# Side-chain substitutions in a minibinder against a RelE/StbE toxin

The target is the RelE/StbE replicon stabilization toxin from Methanosarcina.

Target sequence: MFEVFFDIPAQDFMMKADENTHSRIREILKELASDPVPLGAKRIIESQEKLFRFRSRHLRLLYRVDYEKLAIVVITIEPLSRMSR

Starting binder sequence: SEEEEEEEAIRFIDNLSDRRAQRELRVLYIQYLLSEDAGEKARALRRIAEEANRLANRGQRRRLKRIVRQLAERLRRRSGDDEDYDDIEEELDQ

Computed backbone of the complex, before any changes:
């Protein structure tokens, strides 16, 4: 399974989020730890890094995957807006 | 209340001038937040208490230990398992 780490913007989000949002994040992270590119995850092609965007449980995660170290680094977590993209 | 205790913890950590301690405490607090199991949460609180003992400033040590004690007491009431709490109390009493 992949180990999950958080970059500073994701840490900031985690520190300020409520308990319901933490529960949603836990479920997303369990999924990513077992399958870092699940159905519906999209690679960000404009980036030279292996960046992925995943929308689940009313959250959008931006993360990168390191297959050699079996690590996922969550860069940002954002709430979904009905009017955004 | 639970929201007040969590807000106090976040403010303490984010205002800490010792940046190395701040970075470590942010990681430990996120581990506490994300753990589903009371035992895992208690172990994260014990590690936060250990970090509190490393703070050079006496007022900061006392304040962080008080925060940890509040969180641990709430966790103990929800879980009903006193064994995990004993380890936290031992660290807080140093």
């Amino acid at each position: 399974m992949f180990e999950v780490f958080f970059d500073i913007p994701a840490q900031d989000f985690m520190m300020k989020a409520d308990e319901n949002t933490h529960s949603r994040i836990r479920e997303i992270l369990k999924e990513l730890a077992s399958d870092p590119v699940p159905l519906g995850a999209k690679r960000i092609i404009e980036s030279q890094e292996k960046l992925f965007r995943f929308r689940s449980r009313h959250l959008r995660l931006l993360y990168r995957v390191d297959y050699e170290k079996l690590a996922i680094v969550v860069i940002t977590i954002e709430p979904l807006s009905r009017m955004s993209r | 209340s639970e929201e007040e205790e969590e807000e106090e913890a976040i403010r303490f950590i984010d205002n800490l001038s010792d940046r190395r301690a701040q970075r470590e405490l942010r990681v430990l607090y996120i581990q506490y937040l994300l753990s589903e199991d009371a035992g895992e949460k208690a172990r994260a609180l014990r590690r936060i208490a250990e970090e509190a003992n490393r703070l050079a400033n006496r007022g900061q040590r006392r304040r962080l230990k008080r925060i940890v004690r509040q969180l641990a007491e709430r966790l103990r009431r929800r879980s009903g398992d006193d064994e995990d709490y004993d380890d936290i109390e031992e660290e807080l009493d140093q």

All structures and binding effects described here are computed, and none has been measured.

## The adjoining faces of the first and second helices

The first trial puts I30->N/L34->W into the starting binder, and predicted affinity falls sharply. In the template, meaning the best design so far, both residues lie on the second helix: I30 rests against target F6, Q11, M14 and M15, and L34 against target F6, M14 and R26. The variant has no reliable bound model. A polar amide and a bulky indole may each fit this largely hydrophobic surface poorly, but their effects cannot be separated.

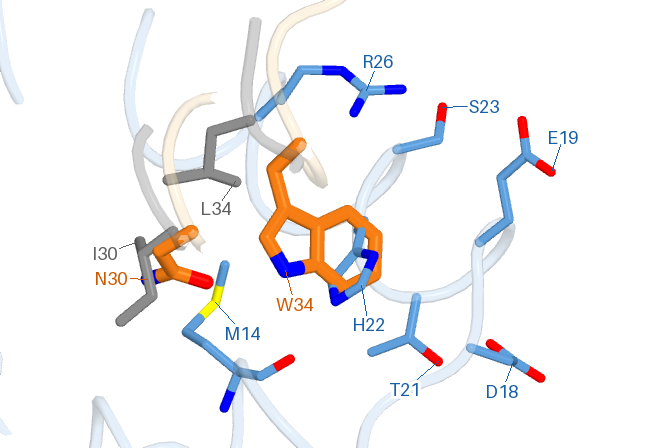
I30->N/L34->W is laid onto the template's pose near target M14, H22 and R26, with old side chains gray, new ones orange and target residues blue. Dashes in these pictures mark polar contacts in a single prediction; some don't hold up in repeat predictions, and the text doesn't count them.

The effect of binder R26->H is a large reduction in predicted target engagement. This second-helix arginine forms a hydrogen bond to target Q11 and a salt bridge with target D12, and lies against target M15. Histidine is shorter and mostly neutral, so it probably cannot maintain these interactions, although the variant's placement is too uncertain to show this.

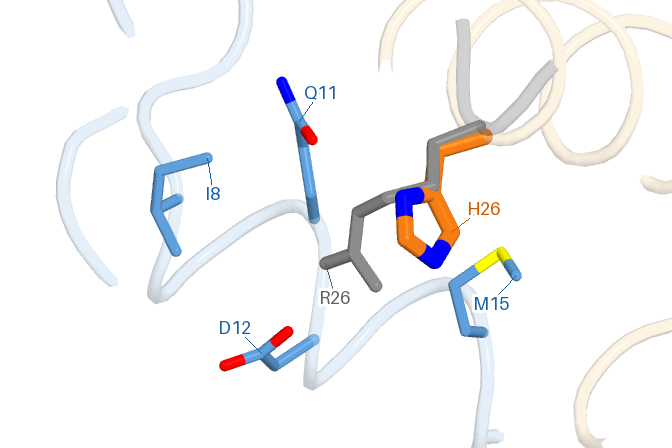
Binder R26->H is superimposed on the template's pose beside target I8, Q11, D12 and M15.

With R26->G, the binder is predicted to bind far less readily, and no dependable pose emerges. Glycine removes the side chain that reaches target Q11, D12 and M15, and its flexibility may also weaken the helix.

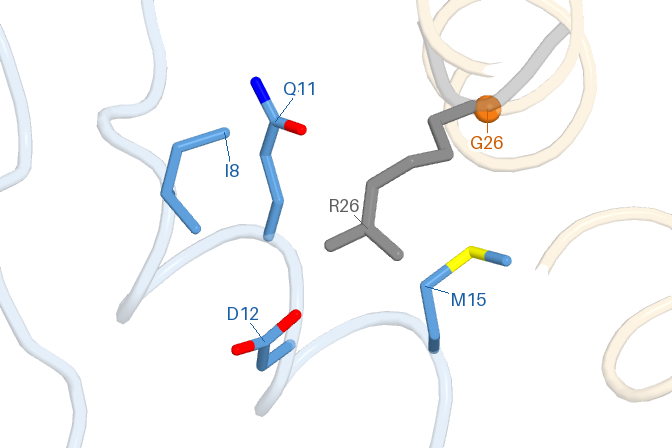
Binder R26->G is overlaid on the template's pose with target I8, Q11, D12 and M15.

Within the binder, R26->N greatly decreases predicted affinity, again leaving the complex unresolved. Asparagine can form hydrogen bonds but lacks arginine's length and charge, which suggests that polarity alone does not satisfy target Q11 and D12.

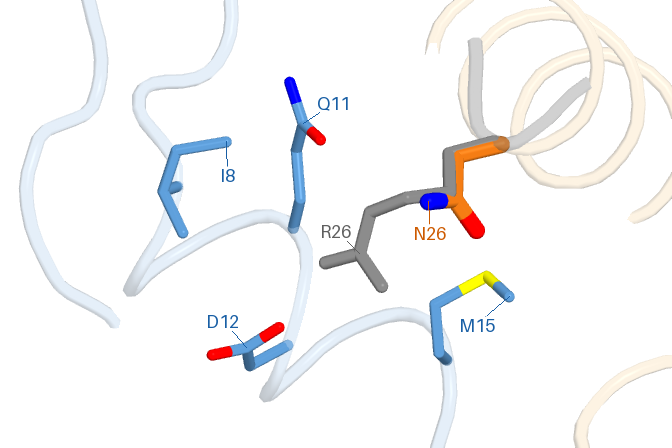
Target I8, Q11, D12 and M15 surround binder R26->N, placed on the template's pose.

When I10->T is introduced on the first helix, predicted affinity rises, and the variant becomes the template. Both isoleucine and threonine lie against target M15. Threonine keeps a branched shape while being smaller and more polar, but the unchanged contact does not explain the gain.

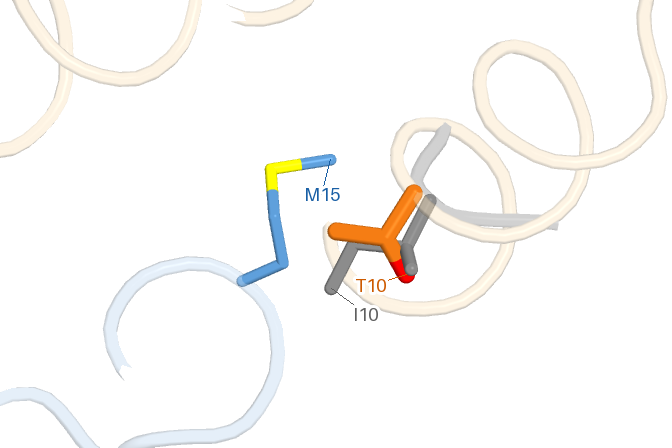
Binder I10->T is shown beside target M15.

Modelled engagement after binder R26->E/Y29->F is far below that of the template, with no trustworthy pose. Glutamate replaces the arginine that contacts target Q11, D12 and M15, and would bring a negative charge toward the aspartate. Binder Y29, which leans on target M15 from the second helix, loses only its hydroxyl. Given the earlier arginine substitutions, charge reversal is the likelier cause, though it is not isolated here.

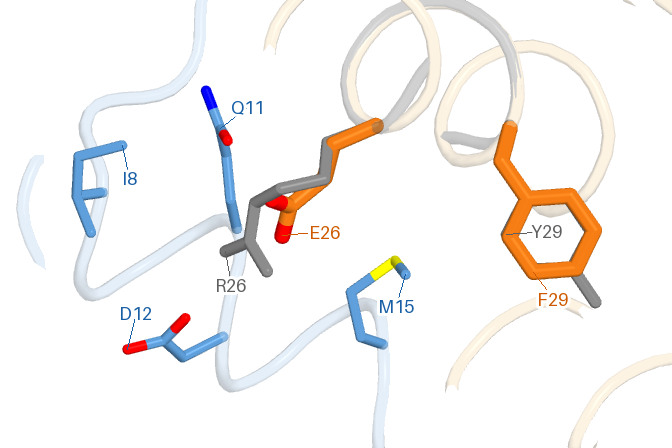
Binder R26->E/Y29->F is laid onto the template's pose near target I8, Q11, D12 and M15.

Carrying D14->K/S35->G, the binder is expected to bind more readily, and both substitutions enter the template. On the first helix, D14 only grazes target M15, whereas K14 sits near the like charge of target K16. Loop position 35 brushes target R26 before and after. These local contacts offer little explanation, but others shift. Binder T10 gains a hydrogen bond to the backbone of target M15, binder R26 moves its packing from target M15 to I8, and binder L34 reaches target H22. Binder E36 is no longer close to the like-charged target E27, while binder L33 loses a backbone hydrogen bond to target R26. The gain may reflect this resettling, and neither substitution can be credited alone.

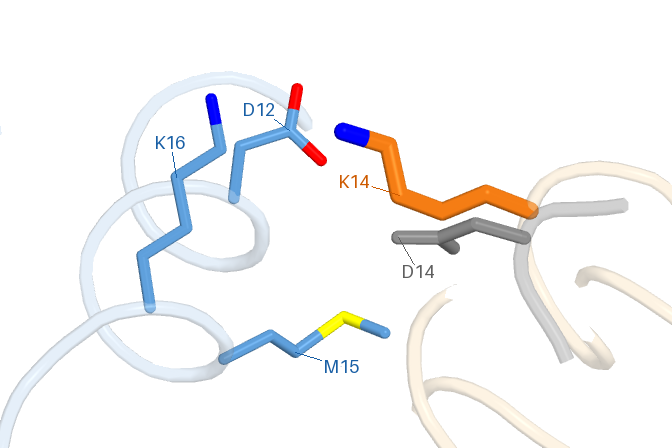
Binder D14->K is shown with target D12, M15 and K16.

## The end of the second helix and the following loop

The L33->S/L34->I change greatly decreases the binder's computed affinity. Serine still touches target H22, as L33 does, but I34 retains only target F6 from the F6, M14, H22 and I25 patch that leucine covers. The hydrogen bond from binder T10 and the packing of binder R26 on target I8 also disappear. Isoleucine's branching near the backbone may shorten its reach, while serine offers less surface to bury.

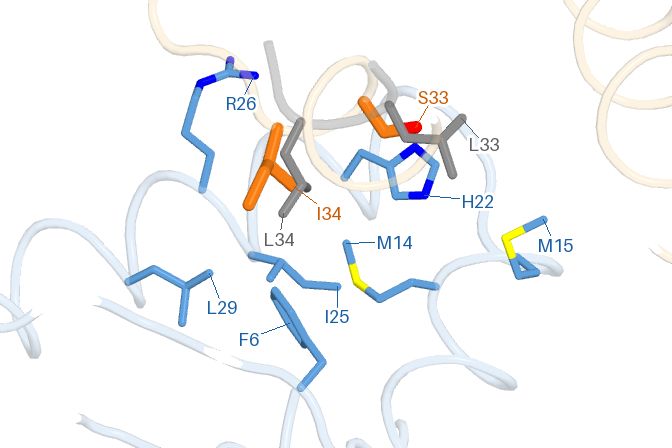
Binder L33->S/L34->I is shown with target F6, M14, H22 and I25.

When L33->T/E36->W is put into the binder, predicted affinity falls steeply, and the variant cannot be placed with confidence. In the template, L33 lies against target H22 and loop residue E36 forms a salt bridge with target K30. Tryptophan cannot supply that charge, and threonine is less hydrophobic and less suited to a helix than leucine, so either could contribute.

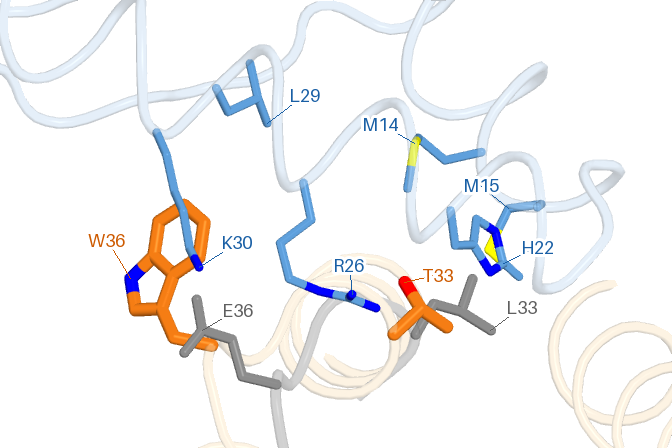
Binder L33->T/E36->W appears near target H22, R26 and K30.

The predicted effect of L34->K/E36->L is much weaker engagement than the template's, without a reliable pose. Lysine would bring a charge into the patch formed by target F6, M14, H22 and I25, while leucine removes the acidic partner of target K30. Both positions thus seem mismatched to their surroundings.

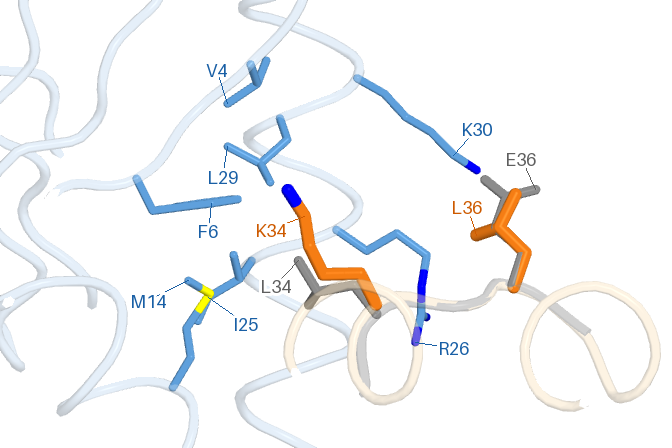
Binder L34->K/E36->L is overlaid on the template's pose near target F6, M14, I25 and K30.

With L33->R/E36->G, the modelled binder binds far less readily. R33 keeps the contact with target H22 and adds a salt bridge with target E19, a hydrogen bond to the backbone of target A17 and a backbone hydrogen bond with target R26. G36, however, gives up the salt bridge with target K30 and merely skims target R26. Binder T10 also loses its hydrogen bond, and binder R26 its packing on target I8 and Q11. The new polar contacts apparently fail to compensate for these losses.

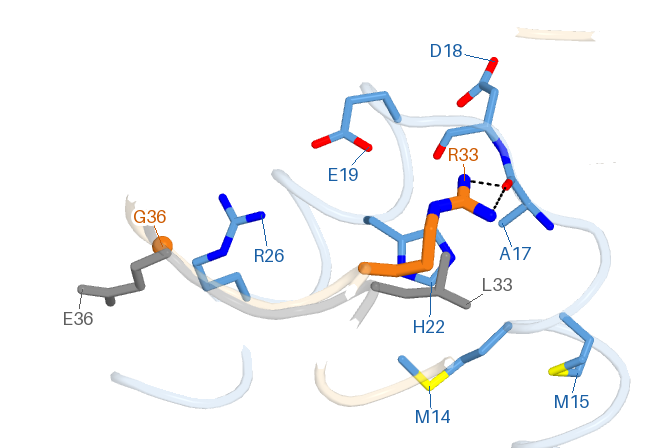
Binder L33->R/E36->G is drawn with target A17, E19, H22 and R26.

Within the binder, L33->E alone sharply decreases predicted affinity and leaves the pose uncertain. A carboxylate replaces the nonpolar side chain that covers target H22. This suggests that the leucine matters in its own right and may account for part of the losses in the paired trials that replace it.

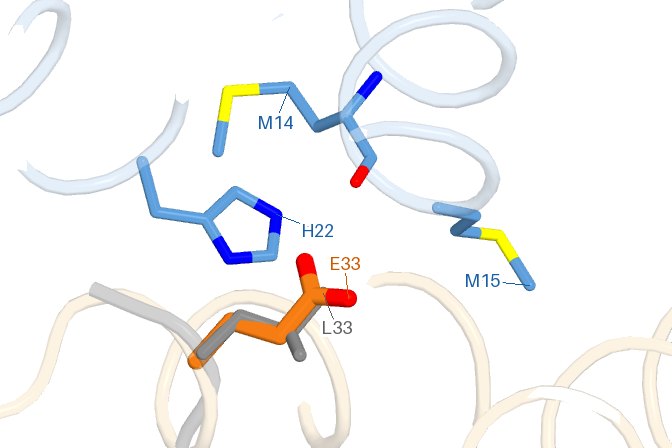
Binder L33->E is shown beside target M14, M15 and H22.

When the binder receives L34->G/G35->E, computed affinity drops far below the template's, and no convincing complex is obtained. Glycine removes the side chain that meets target F6, M14, H22 and I25, a plausible cause of the loss. Glutamate at position 35, where glycine hardly contacts target R26, may also restrict the loop.

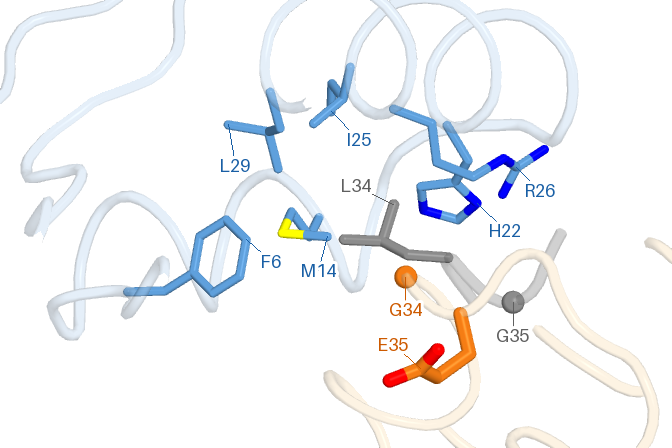
Binder L34->G/G35->E appears with target F6, M14, H22, I25 and R26.

## The surface facing target Q11, D12 and M15

Predicted engagement after binder K14->N is comparable to that of the template, which therefore keeps lysine. Asparagine removes the like charge near target K16 and only brushes target M15. Binder R26 shifts its packing from target I8 and Q11 to M15, and binder R78, on the fourth helix, loses a salt bridge with target E19. These changes may offset one another, or position 14 may simply contribute little.

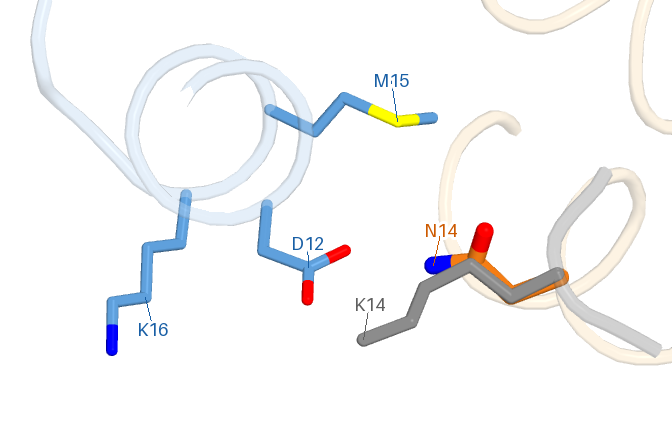
Binder K14->N is drawn beside target D12, M15 and K16.

Bearing R26->K, the binder is predicted to bind much less readily. Lysine lies against target M15 but reproduces neither arginine's packing on target I8 and Q11, nor its hydrogen bond to Q11, nor its salt bridge with D12. Since the positive charge is preserved, the site appears to depend on the reach and hydrogen-bonding geometry of the flat guanidinium group.

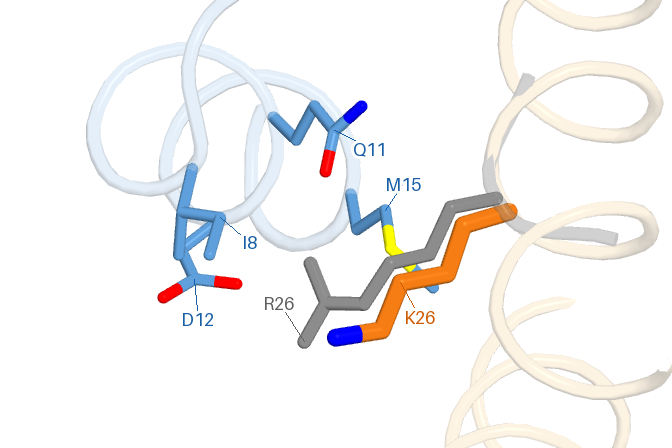
Binder R26->K is shown among target I8, Q11, D12 and M15.

In the binder, R26->D/L33->Q greatly decreases expected affinity, and the bound arrangement is unresolved. A short acid replaces the arginine paired with target D12, and an amide replaces the leucine on target H22. Both positions are sensitive to single substitutions, so both may contribute.

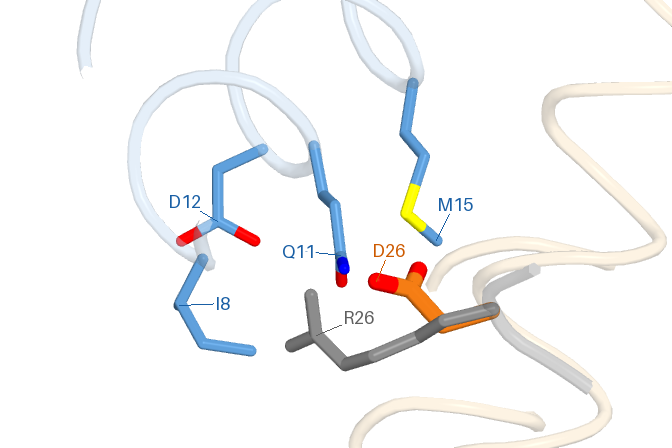
Binder R26->D is drawn with target I8, Q11, D12 and M15.

When I30->M/E36->T is placed in the binder, predicted affinity falls sharply. Methionine meets the same target residues as isoleucine, namely F6, Q11 and M14, but binder L34 loses contact with target I25. T36 forfeits the salt bridge with target K30 and only grazes target R26. The missing charge pair, a poorer fit of the flexible methionine, or both could be responsible.

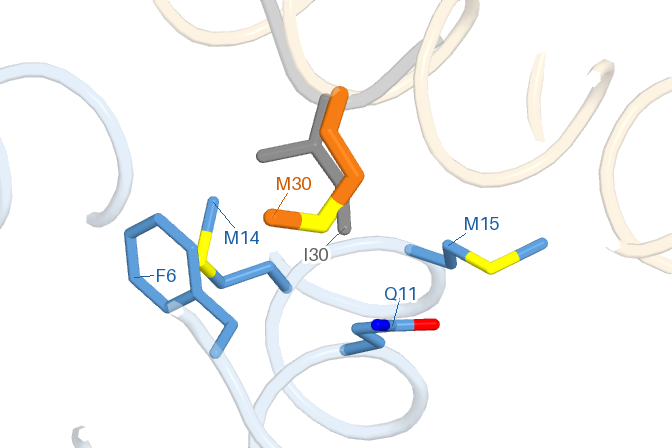
Binder I30->M is shown against target F6, Q11, M14 and M15.

## The beginning of the first helix

The effect of binder E2->Q/E6->Q is improved predicted engagement, and both substitutions pass into the template. E2 lies near the like-charged target E19, whereas Q2 forms a hydrogen bond with it. E6 has no persistent target contact, whereas Q6 forms hydrogen bonds to the backbone of target M15 and A17. Glutamine retains glutamate's length while removing its charge and adding a hydrogen-bond donor, which plausibly suits both sites, although their shares of the gain are unknown.

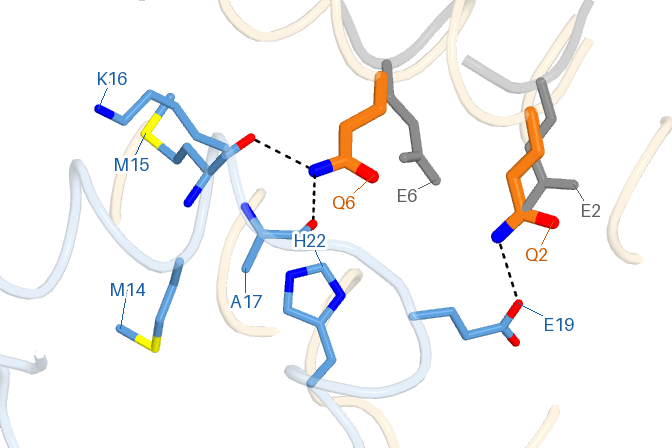
Binder E2->Q/E6->Q is drawn with target M15, A17 and E19.

With Q6->I/Y29->F, the binder is expected to bind less readily, and the template stands. I6 rests against target M15, but its side chain cannot make glutamine's hydrogen bonds. F29 touches that methionine just as tyrosine does. Binder T10 and I13 lose their contacts with target M15, while binder L33 gains packing on it and a backbone hydrogen bond to target R26, against which binder L34 now also lies. This pattern suggests a loosened first helix, though a role for the lost tyrosine hydroxyl cannot be excluded.

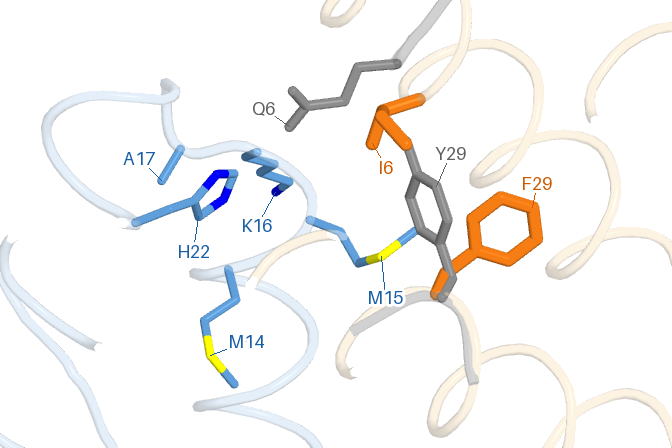
Binder Q6->I/Y29->F is shown near target M14, M15, K16 and A17.

## The interface as a whole

The best design overall carries E2->Q/E6->Q/I10->T/D14->K/S35->G. Its predicted binding is far better than that of the starting design, and its interface is modelled with confidence.

Final binder sequence: SQEEEQEEATRFIKNLSDRRAQRELRVLYIQYLLGEDAGEKARALRRIAEEANRLANRGQRRRLKRIVRQLAERLRRRSGDDEDYDDIEEELDQ

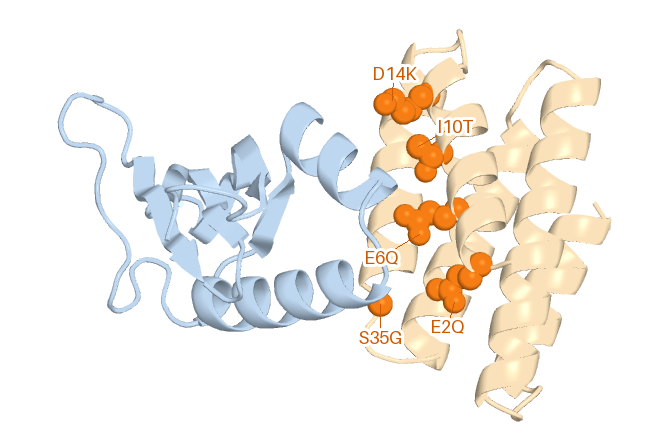
The whole final complex is shown with the target pale blue, the binder pale orange and the side chains that differ from the start as orange spheres.

The predictions favor an interface carried by the binder's second helix. Position 26 calls for arginine to engage target Q11 and D12, and every replacement tried, including lysine, fares far worse. Binder I30 and L34 supply aliphatic packing around target F6 and M14, binder L33 covers target H22, and loop residue E36 pairs with target K30. The evidence for positions 30, 34 and 36 is less direct, because they change only in paired substitutions.

On the first helix, the predictions favor neutral polar side chains: glutamines at positions 2 and 6 for target E19 and the nearby backbone, and threonine at position 10, which joins binder I13 and Y29 around target M15. Position 14 accepts lysine or asparagine, with lysine reaching target D12 in the final model, and glycine is accommodated at position 35. The changes to avoid, on these predictions, are replacing binder R26, putting polar, charged or very differently shaped residues on the hydrophobic face, removing the acid opposite target K30, and placing an acid beside target E19.